# Antibody variants against a Desulfovibrio DUF4145 domain-containing protein

A lysine near the end of a helix stood out at this site, its long side chain lying among the antibody's aromatic rings. It belonged to the target, a DUF4145 domain-containing protein from Desulfovibrio, and the binder was an antibody Fv. All structures and outcomes described here were computed, not measured.

Target sequence: MLDEKKQPYFIIFGCRSVLEAAVRQLGGEGKSLYDRIDNLYKKGVITASLKEWASIIRRAGNEAAHDMEGSPDEAGELVAFTRIFLQFTFELPDIISRTRVARG

Starting design: VH: QVQLQQSGPRLVRPSQTLSLTCAISGDSVTTSSVWWSWIRQSPSRGLEWLGRTLYDSSWYNDYAVSVKSRITVNPDTSRNQFTLQLNSVTPEDTALYYCARSDVSGGTGDFDYWGQGTLVTVSS VL: QSALTQPASVSGSPGQSITISCTGTSSDIGLINHVTWYQQHPDKAPKVLLYYVSSRASGVSSRFSGSKSGNTASLTISGLQAEDQADYHCSSLDSKLLIVFGGGTKLTVL

Predicted complex (target, then binder):
């Protein structure tokens, strides 16, 4: 289906645009979006786990570039990453703490 | 257990270079998530972060704007230590100097281990 | 001067609560949550009390709490005790993500 394959592409594009803006506001430096997020890790802004999860940025973009198509699973994962990244960097720690405390 | 041992002269004349060394035990100057910093403290300015070095596939350095034209922080992997060089010192550089460790893997930049401190006087 | 503004001194009596402020800008404290508080007793290096505005370091009493509103972070010490007499420093990251400290606050327990 046309919409089924094109919707993940636009979701991926939207998430990348939001992340690009956020990283620019935070002062992350580097040649790629991933490199700028790695720079935020080196500056102590995000955790090693979140930096490692940022690899989804590279995976989610590969198929989408050719035919404006994307994987629904990768689009979903990128949305989740984008949400957590924004919450971690811009929201109060007690909000993030409550979200994660359930693990114990 | 991580320990930081500082050494270097305690009296430096104006216009000279201040040089301090921080020897590391219980960790490595090349641990890829760990920054090695110099921080100084004076009654008039409080705590002041000066600069740092990190090895993560290559060497990275950050320097505070206030000293960036005069400062160098150098790692020495063979001796597992790092040094501060601050050029062209004035009496305003008189302070208690600390080396300190921070691990960024947890998403913080707080200083968990500190050297014993070295009071450096810059005076004729 | 220091990038973050703290009062030079604060005093309180045993059992009281006191608050120490740390004011920055919309580019640091107003933007991100990387606010750390250090306690420093005489002739000792600083030690971490709170990180991420309000999270207590291991072994730190629940009498120490933190918050932030706008460009100002606050350290509150409840049930003040004689051993709380020390210097207190805040830190954050500046707009280039470099470490900056406040000027420090001397707490006197009366």
């Amino acid at each position: 289906m046309l919409d089924e394959k094109k919707q993940p592409y636009f979701i991926i594009f939207g998430c990348r645009s939001v992340l690009e803006a956020a990283v620019r506001q935070l002062g992350g430096e580097g040649k790629s979006l991933y490199d700028r997020i790695d720079n935020l890790y080196k500056k102590g802004v995000i955790t090693a786990s979140l930096k490692e999860w940022a690899s989804i940025i590279r995976r989610a973009g590969n198929e989408a570039a050719h035919d404006m198509e994307g994987s629904p699973d990768e689009a979903g994962e990128l949305v989740a990453f984008t949400r957590i990244f924004l919450q971690f960097t811009f929201e109060l720690p007690d909000i993030i703490s409550r979200t994660r405390v359930a693990r114990g | 257990q991580v320990q930081l041992q500082q050494s270097g002269p305690r009296l430096v004349r104006p216009s000279q270079t201040l040089s301090l060394t921080c020897a590391i035990s219980g960790d490595s100057v090349t641990t890829s998530s760990v920054w090695w910093s110099w921080i100084r403290q004076s009654p008039s300015r409080g705590l002041e972060w000066l600069g740092r070095t990190l090895y993560d596939s290559s060497w990275y350095n950050d320097y505070a704007v206030s000293v960036k034209s005069r400062i160098t922080v150098n790692p020495d992997t063979s001796r597992n230590q790092f040094t501060l060089q601050l050029n062209s010192v004035t009496p305003e550089d008189t302070a208690l100097y600390y080396c300190a460790r921070s691990d960024v893997s947890g998403g913080t930049g707080d200083f968990d281990y500190w050297g014993q401190g070295t009071l450096v006087t810059v005076s004729s | 001067q220091s990038a973050l503004t703290q009062p030079a001194s604060v005093s309180g009596s045993p059992g009281q609560s006191i608050t120490i402020s740390c004011t920055g800008t919309s580019s640091d404290i107003g933007l991100i949550n990387h606010v750390t508080w250090y306690q420093q007793h005489p002739d000792k290096a600083p030690k971490v009390l709170l990180y991420y505005v309000s999270s207590r370091a291991s072994g730190v009493s629940s009498r120490f709490s933190g918050s932030k509103s706008g460009n100002t972070a606050s350290l509150t010490i409840s049930g003040l005790q004689a051993e709380d007499q020390a210097d207190y420093h805040c830190s954050s990251l500046d707009s280039k993500l470099l470490i900056v400290f406040g000027g420090g606050t001397k707490l006197t327990v009366l």

Binder residues carry H: or L: for the heavy or light chain, and target residues have no prefix. Numbering is sequential along each chain and follows no antibody scheme.

The lysine was Lys42. Beside it lay Tyr41 and Lys43, followed by a loop from Gly44 to Thr47. The heavy chain covered the helix end, while the light chain reached across the loop to the stretch from Phe88 to Pro93. Each variant was compared with the working design, meaning the best one up to that point.

## Asp for H:Arg52, Trp for H:Leu54

Aspartate in place of H:Arg52, with tryptophan in place of H:Leu54, ranked far worse than the start. The arginine had sat near the like charge of Lys43, and the leucine had rested against Lys42. An acid looked reasonable beside these lysines, yet the variant could not be placed reliably on the target, and neither swap could be blamed alone.

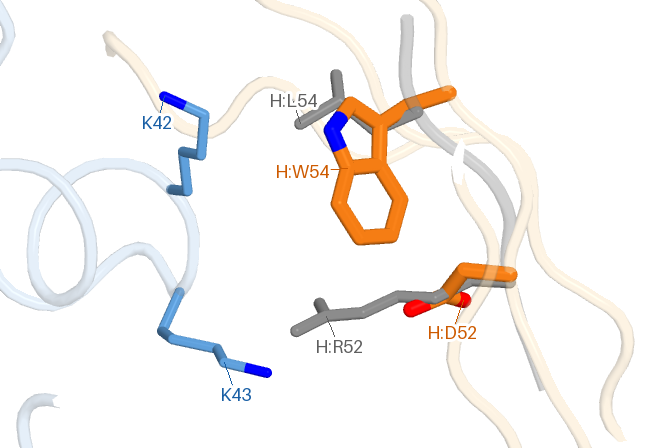
Aspartate at H:52 and tryptophan at H:54, laid onto the earlier pose near Lys42 and Lys43, with old side chains gray, new ones orange and target residues blue. Only one of the repeated predictions is pictured each time, with dashes for its possible hydrogen bonds; the description keeps to bonds found in a majority of the models.

## Arg for H:Asp56, Phe for L:Leu31

Arginine in place of H:Asp56 and phenylalanine in place of L:Leu31 were together computed to be strongly unfavorable. The aspartate had formed a salt bridge with Lys42, while the leucine had touched Gln25 and Phe90. No dependable complex emerged. Facing the lysine with a positive charge was a plausible cause, though the larger ring may have contributed.

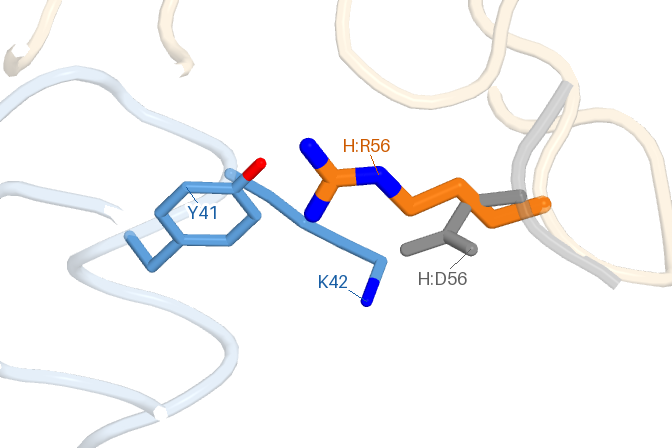
Arginine at H:56, overlaid on the earlier pose, with Tyr41 and Lys42.

## Arg for H:Ser33

Arginine in place of H:Ser33 was predicted to be very harmful. This CDR-H1 serine had only grazed Tyr41, so there was little contact to lose. The variant's position was uncertain, leaving crowding by the long, charged side chain as no more than a guess.

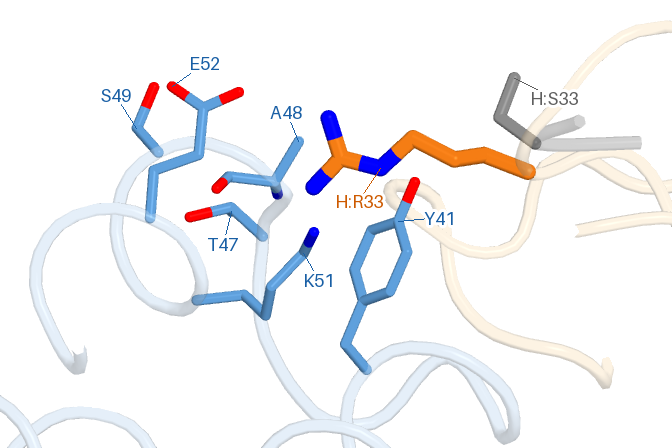
Arginine at H:33, laid onto the earlier pose, with Tyr41, Ala48, Lys51 and Glu52.

## Glu for H:Asp56

With glutamate in place of H:Asp56, the design ranked far worse. The swap kept the charge that had paired with Lys42 and added just a methylene, but gave no trustworthy pose. That suggested the position depended on side-chain length as well as charge.

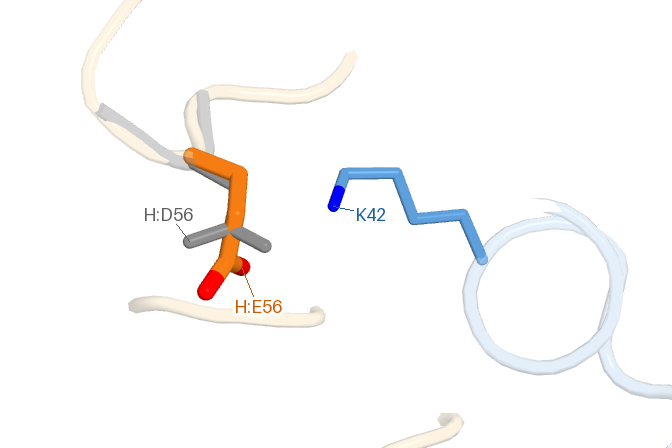
Glutamate at H:56 and the target's Lys42, superimposed on the earlier pose.

## Glu for H:Arg52, Tyr for H:Gly107

Glutamate in place of H:Arg52, combined with tyrosine in place of H:Gly107, was computed to be highly unfavorable. As before, a variant with an acid near Lys43 had no well-defined placement. However, the CDR-H3 glycine had skimmed the Gly44 to Thr47 loop, where a tyrosine may not have fitted, so the acid's own effect remained unknown.

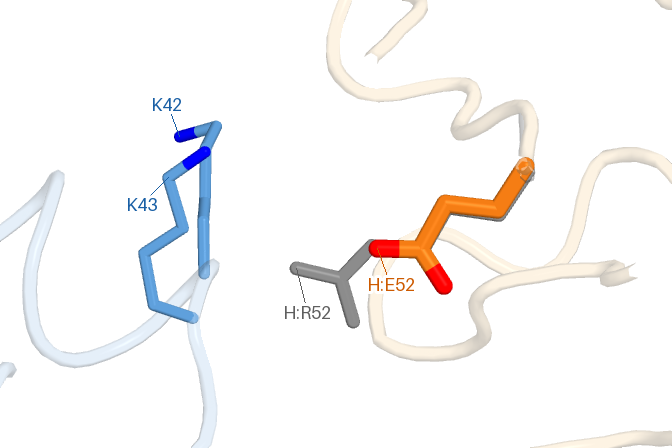
Glutamate at H:52, laid onto the earlier pose, with Lys42 and Lys43.

## Trp for L:Tyr52 and L:Leu93

Tryptophan in place of both L:Tyr52 and L:Leu93 ranked much worse. The tyrosine had lain against Phe88 and Pro93, and the leucine had brushed Lys43 and Val45. The indoles may have been too bulky, although the modelled complex was too uncertain to show it.

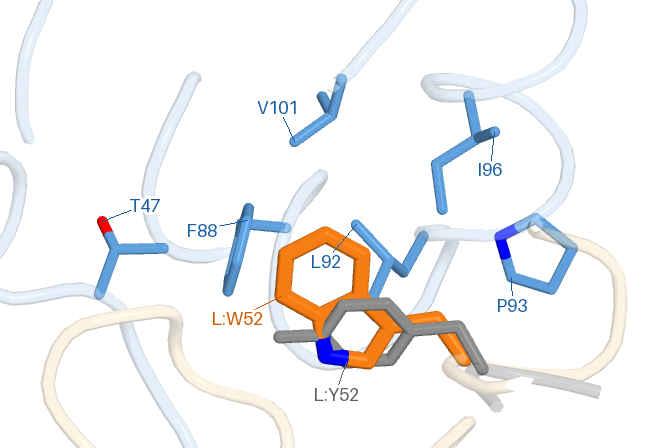
Tryptophan at L:52 with Thr47, Phe88, Leu92 and Pro93.

## Met for L:Tyr52

Methionine in place of L:Tyr52 was predicted to be severely harmful. No reliable pose remained once the ring against Phe88 and Pro93 became a flexible chain. Since the tryptophan variant had also fared badly, this surface seemed to suit tyrosine's particular shape or hydroxyl more than hydrophobicity in general.

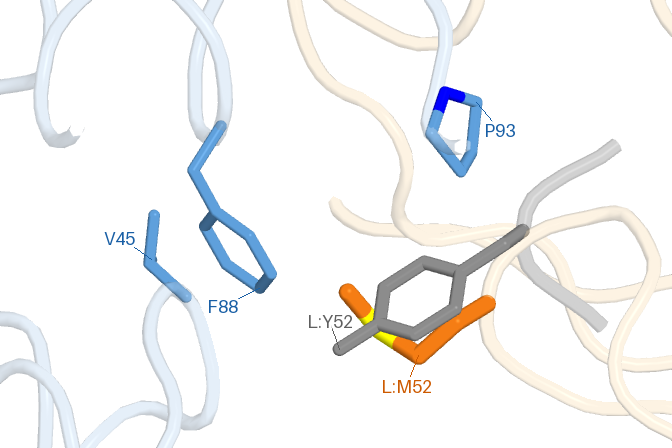
Methionine at L:52 with Val45, Phe88 and Pro93.

## Lys for L:His34, Ile for L:Ser54

Lysine in place of L:His34, with isoleucine in place of L:Ser54, ranked better and became the working design. The lysine leaned on Gly44 but lacked the histidine's hydrogen bonds to the Gly44 and Val45 backbone. Where the serine had scarcely reached Pro93, isoleucine packed against it and Asp94, and L:Tyr52 traded Pro93 for Thr47. The added nonpolar contact was a likely source of the gain, but the swaps were not tested separately.

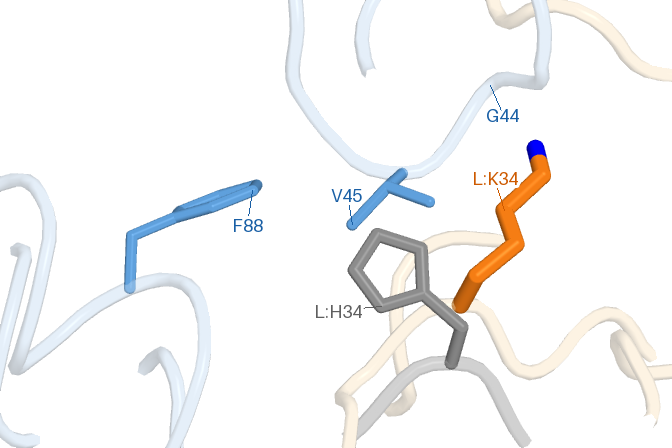
Lysine at L:34 with Gly44, Val45 and Phe88.

## Ile for H:Trp35

Isoleucine in place of H:Trp35 was computed to be very unfavorable. The tryptophan had both pressed against Lys42 and hydrogen-bonded to its backbone. Isoleucine offered neither that reach nor a side-chain donor, which may explain why the variant found no convincing position.

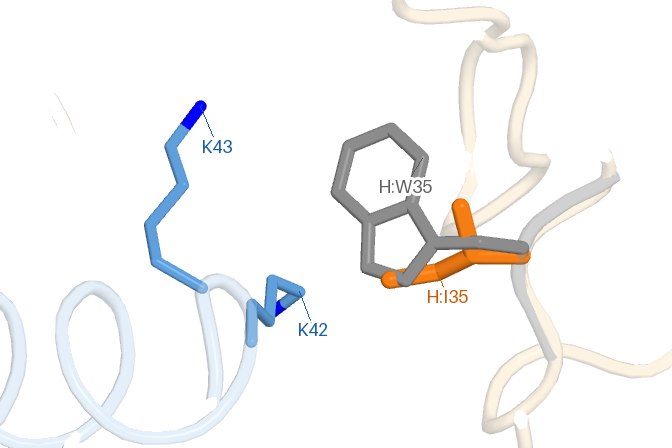
Isoleucine at H:35, overlaid on the earlier pose, with Lys42 and Lys43.

## Leu for H:Val104, Lys for L:Asn33

Leucine in place of H:Val104 plus lysine in place of L:Asn33 ranked about the same and was not kept. Leucine added Lys42 to the valine's contact with Tyr41. The new lysine merely grazed Leu26, giving up the asparagine's contact with Pro93 and its hydrogen bonds to the Phe88 and Glu91 backbone. L:Leu31 also left Gln25 and Leu26, and L:Tyr52 lost a bond to Gly44. Gains and losses may have cancelled.

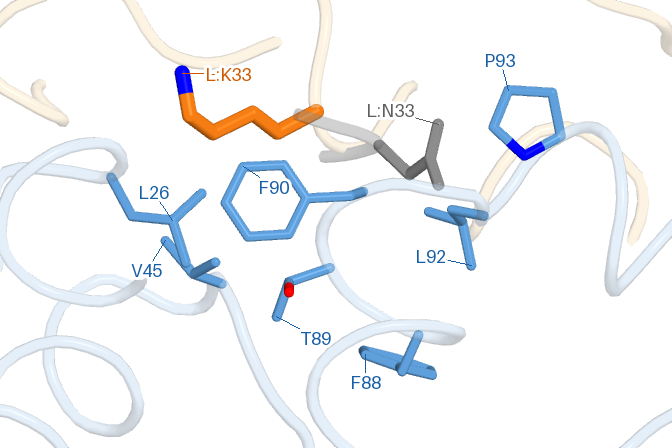
Lysine at L:33 with Leu26, Phe88, Phe90 and Pro93.

## Ile for H:Val104, His for L:Lys34

Isoleucine in place of H:Val104 and histidine in place of L:Lys34 were jointly predicted to be helpful, and both were carried forward. Isoleucine spread beyond Tyr41 onto Lys42 and Gly44, while the restored histidine again covered Val45 and bonded to the Gly44 and Val45 backbone.

The pose shifted as well. H:Ser105 regained a main-chain hydrogen bond with Ala48, L:Asn33 lost its bond to Phe88, and L:Tyr52 left Gly44 and Thr47 for Pro93. A closer fit around the target loop seemed likely, with the credit impossible to divide.

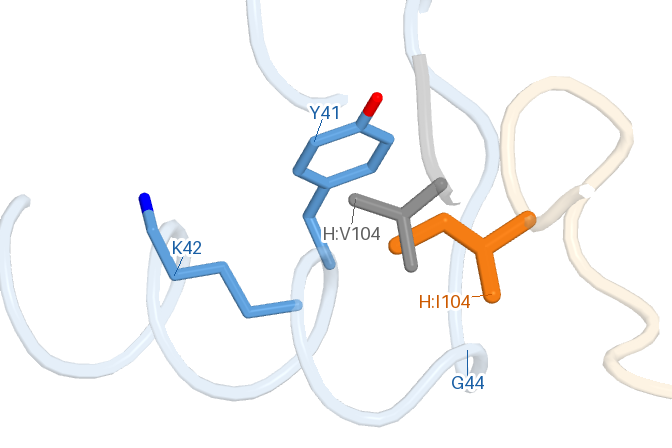
Isoleucine at H:104 with Tyr41, Lys42 and Gly44.

## Ile for H:Thr108, Tyr for L:Leu97

The variant with isoleucine in place of H:Thr108 and tyrosine in place of L:Leu97 ranked far worse. The threonine had lightly touched Gly44 and Arg103, whereas isoleucine made no lasting contact. Tyrosine kept the packing against Lys43 and Val45 and added a hydrogen bond to the Leu26 backbone. Meanwhile L:Leu31 lost Gln25 and Leu26, and L:Tyr52 lost Phe88, which probably cost more than the new bond supplied.

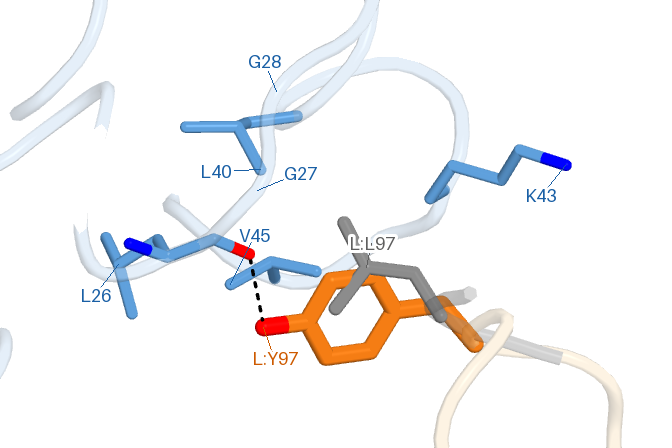
Tyrosine at L:97 with Leu26, Lys43 and Val45.

## Thr for H:Ser105

Threonine in place of H:Ser105 was computed to be strongly unfavorable. It still touched Ala48, but the main-chain hydrogen bond was gone and the pose moved. H:Ile104 came off Gly44, and L:His34 settled against that glycine, losing its bond and packing with Val45. The extra methyl apparently pushed the interface out of register.

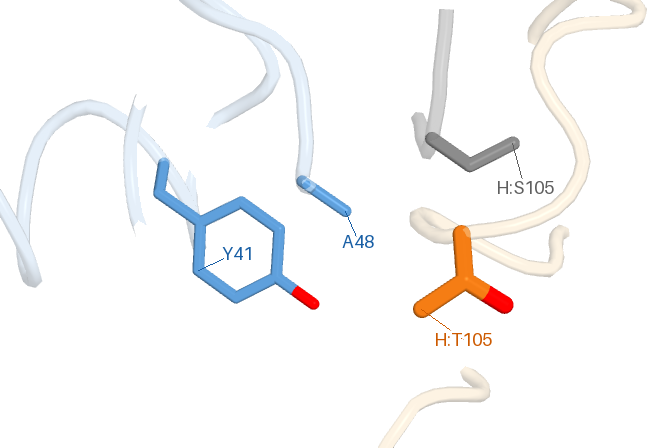
Threonine at H:105 with Tyr41 and Ala48.

## Glu for H:Trp35

Glutamate in place of H:Trp35 was predicted to be very harmful. Despite the nearby lysines, the acid yielded no credible complex. Like isoleucine, it lacked the indole's broad face and NH donor, supporting the idea that Lys42 was best met here by packing and a backbone hydrogen bond.

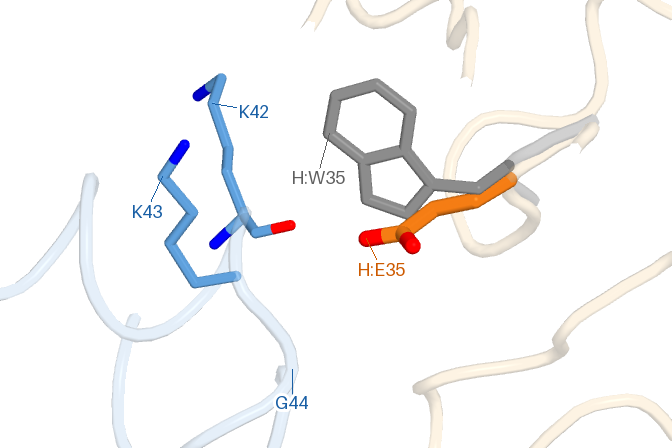
Glutamate at H:35, laid onto the earlier pose, with Lys42, Lys43 and Gly44.

## His for L:Asn33

Histidine in place of L:Asn33 was predicted to be harmless but no improvement, so asparagine stayed. The asparagine had bonded to the Glu91 backbone and rested on Leu92 and Pro93. Histidine bonded to the Phe90 backbone instead and lay against Phe90 and Glu91, seemingly an even trade.

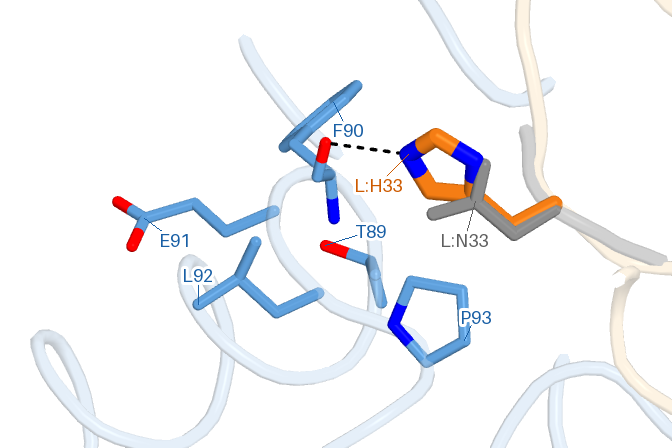
Histidine at L:33 with the target stretch from Thr89 to Pro93.

## Asn for H:Gly109

Asparagine in place of H:Gly109 was computed to be favorable and entered the working design. The glycine had made no consistent contact. Asparagine hydrogen-bonded to the Lys43 backbone and sat against Gly44, and neighboring H:Thr108 gained a main-chain bond with Gly44. A small amide appeared well suited to the exposed backbone where the helix ended.

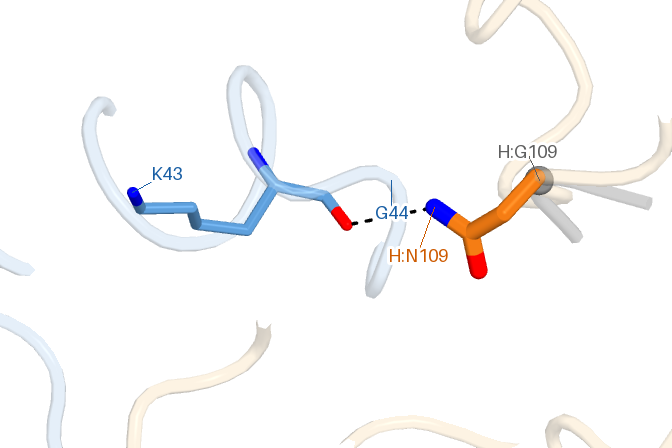
Asparagine at H:109 with Lys43 and Gly44.

## Arg for H:Ser33, Leu for L:Tyr51

Arginine in place of H:Ser33, now with leucine in place of L:Tyr51, ranked much worse. The serine had brushed Tyr41, and the framework tyrosine had lain against Arg103. The variant could not be positioned with confidence. Because the arginine alone had done similar damage earlier, the result said little about the leucine.

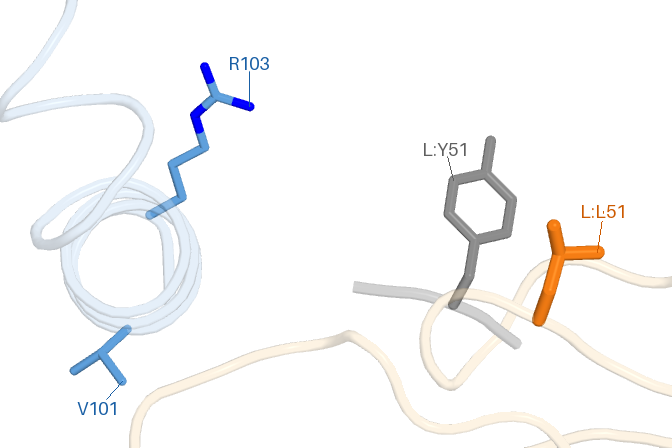
Leucine at L:51 with Val101 and Arg103.

## Thr for H:Ser33, Pro for H:Gly106

Threonine in place of H:Ser33, together with proline in place of H:Gly106, was predicted to be highly harmful. The contacts did not explain this: the faint touches on Tyr41 and Thr47 persisted, and proline also grazed Phe88. Proline may have restricted the CDR-H3 backbone, but the threonine could not be excluded.

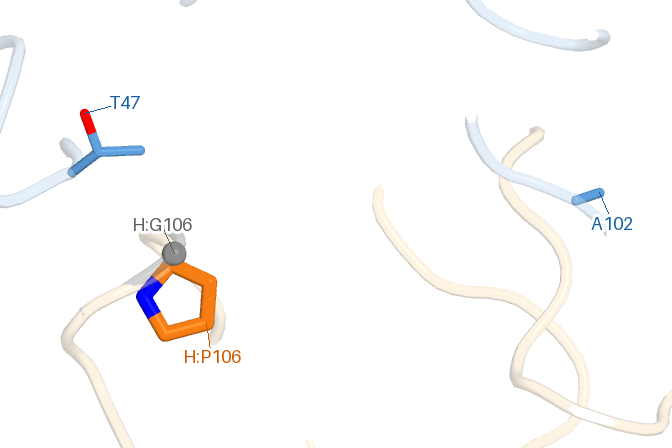
Proline at H:106 with Thr47 and Ala102.

## The final design and what the target wanted

The best design overall was the working design that had gained H:Asn109. It differed from the start by isoleucine in place of H:Val104, asparagine in place of H:Gly109 and isoleucine in place of L:Ser54. It ranked far better than the start, and its interface was predicted with moderate confidence.

Final sequence: VH: QVQLQQSGPRLVRPSQTLSLTCAISGDSVTTSSVWWSWIRQSPSRGLEWLGRTLYDSSWYNDYAVSVKSRITVNPDTSRNQFTLQLNSVTPEDTALYYCARSDISGGTNDFDYWGQGTLVTVSS VL: QSALTQPASVSGSPGQSITISCTGTSSDIGLINHVTWYQQHPDKAPKVLLYYVISRASGVSSRFSGSKSGNTASLTISGLQAEDQADYHCSSLDSKLLIVFGGGTKLTVL

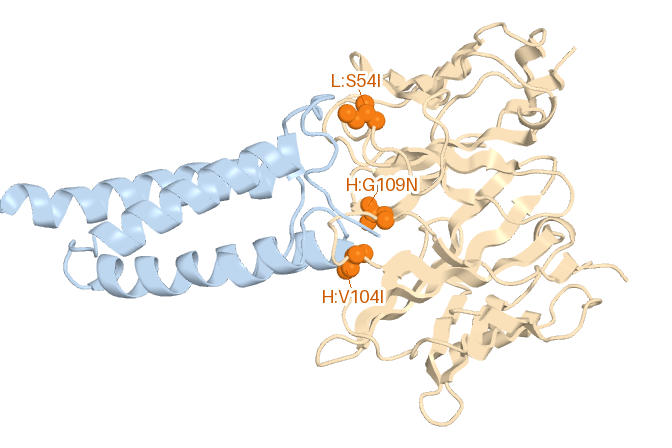
The final complex, with the target pale blue, the binder pale orange and the side chains that differ from the start as orange spheres.

The predictions favored a binder that engaged the target's backbone from Lys42 to Ala48. That meant an indole at H:35, a small amide at H:109 and an unbranched serine at H:105, with histidine at L:34 bonding to the loop in the best design. Among the charged contacts, the short acid H:Asp56 paired with Lys42, while H:Asp62 and H:Asp110, neither of them varied, paired with Lys43 and Arg103 respectively.

Around these, the predictions favored tyrosine at L:52 against Phe88 and, as a combination, isoleucines at H:104 against Tyr41 and L:54 against Pro93. Position L:33 accepted either asparagine or histidine as a backbone partner.

They argued against replacing H:Trp35 or L:Tyr52, lengthening H:Asp56, branching H:Ser105 or putting arginine at H:33. Aromatic rings in place of interface leucines, acids at H:52 and replacements for H:Gly106 or H:Gly107 also fared badly, though only ever in paired swaps. On the whole, the predictions favored modest additions that left the fit to the target's backbone intact.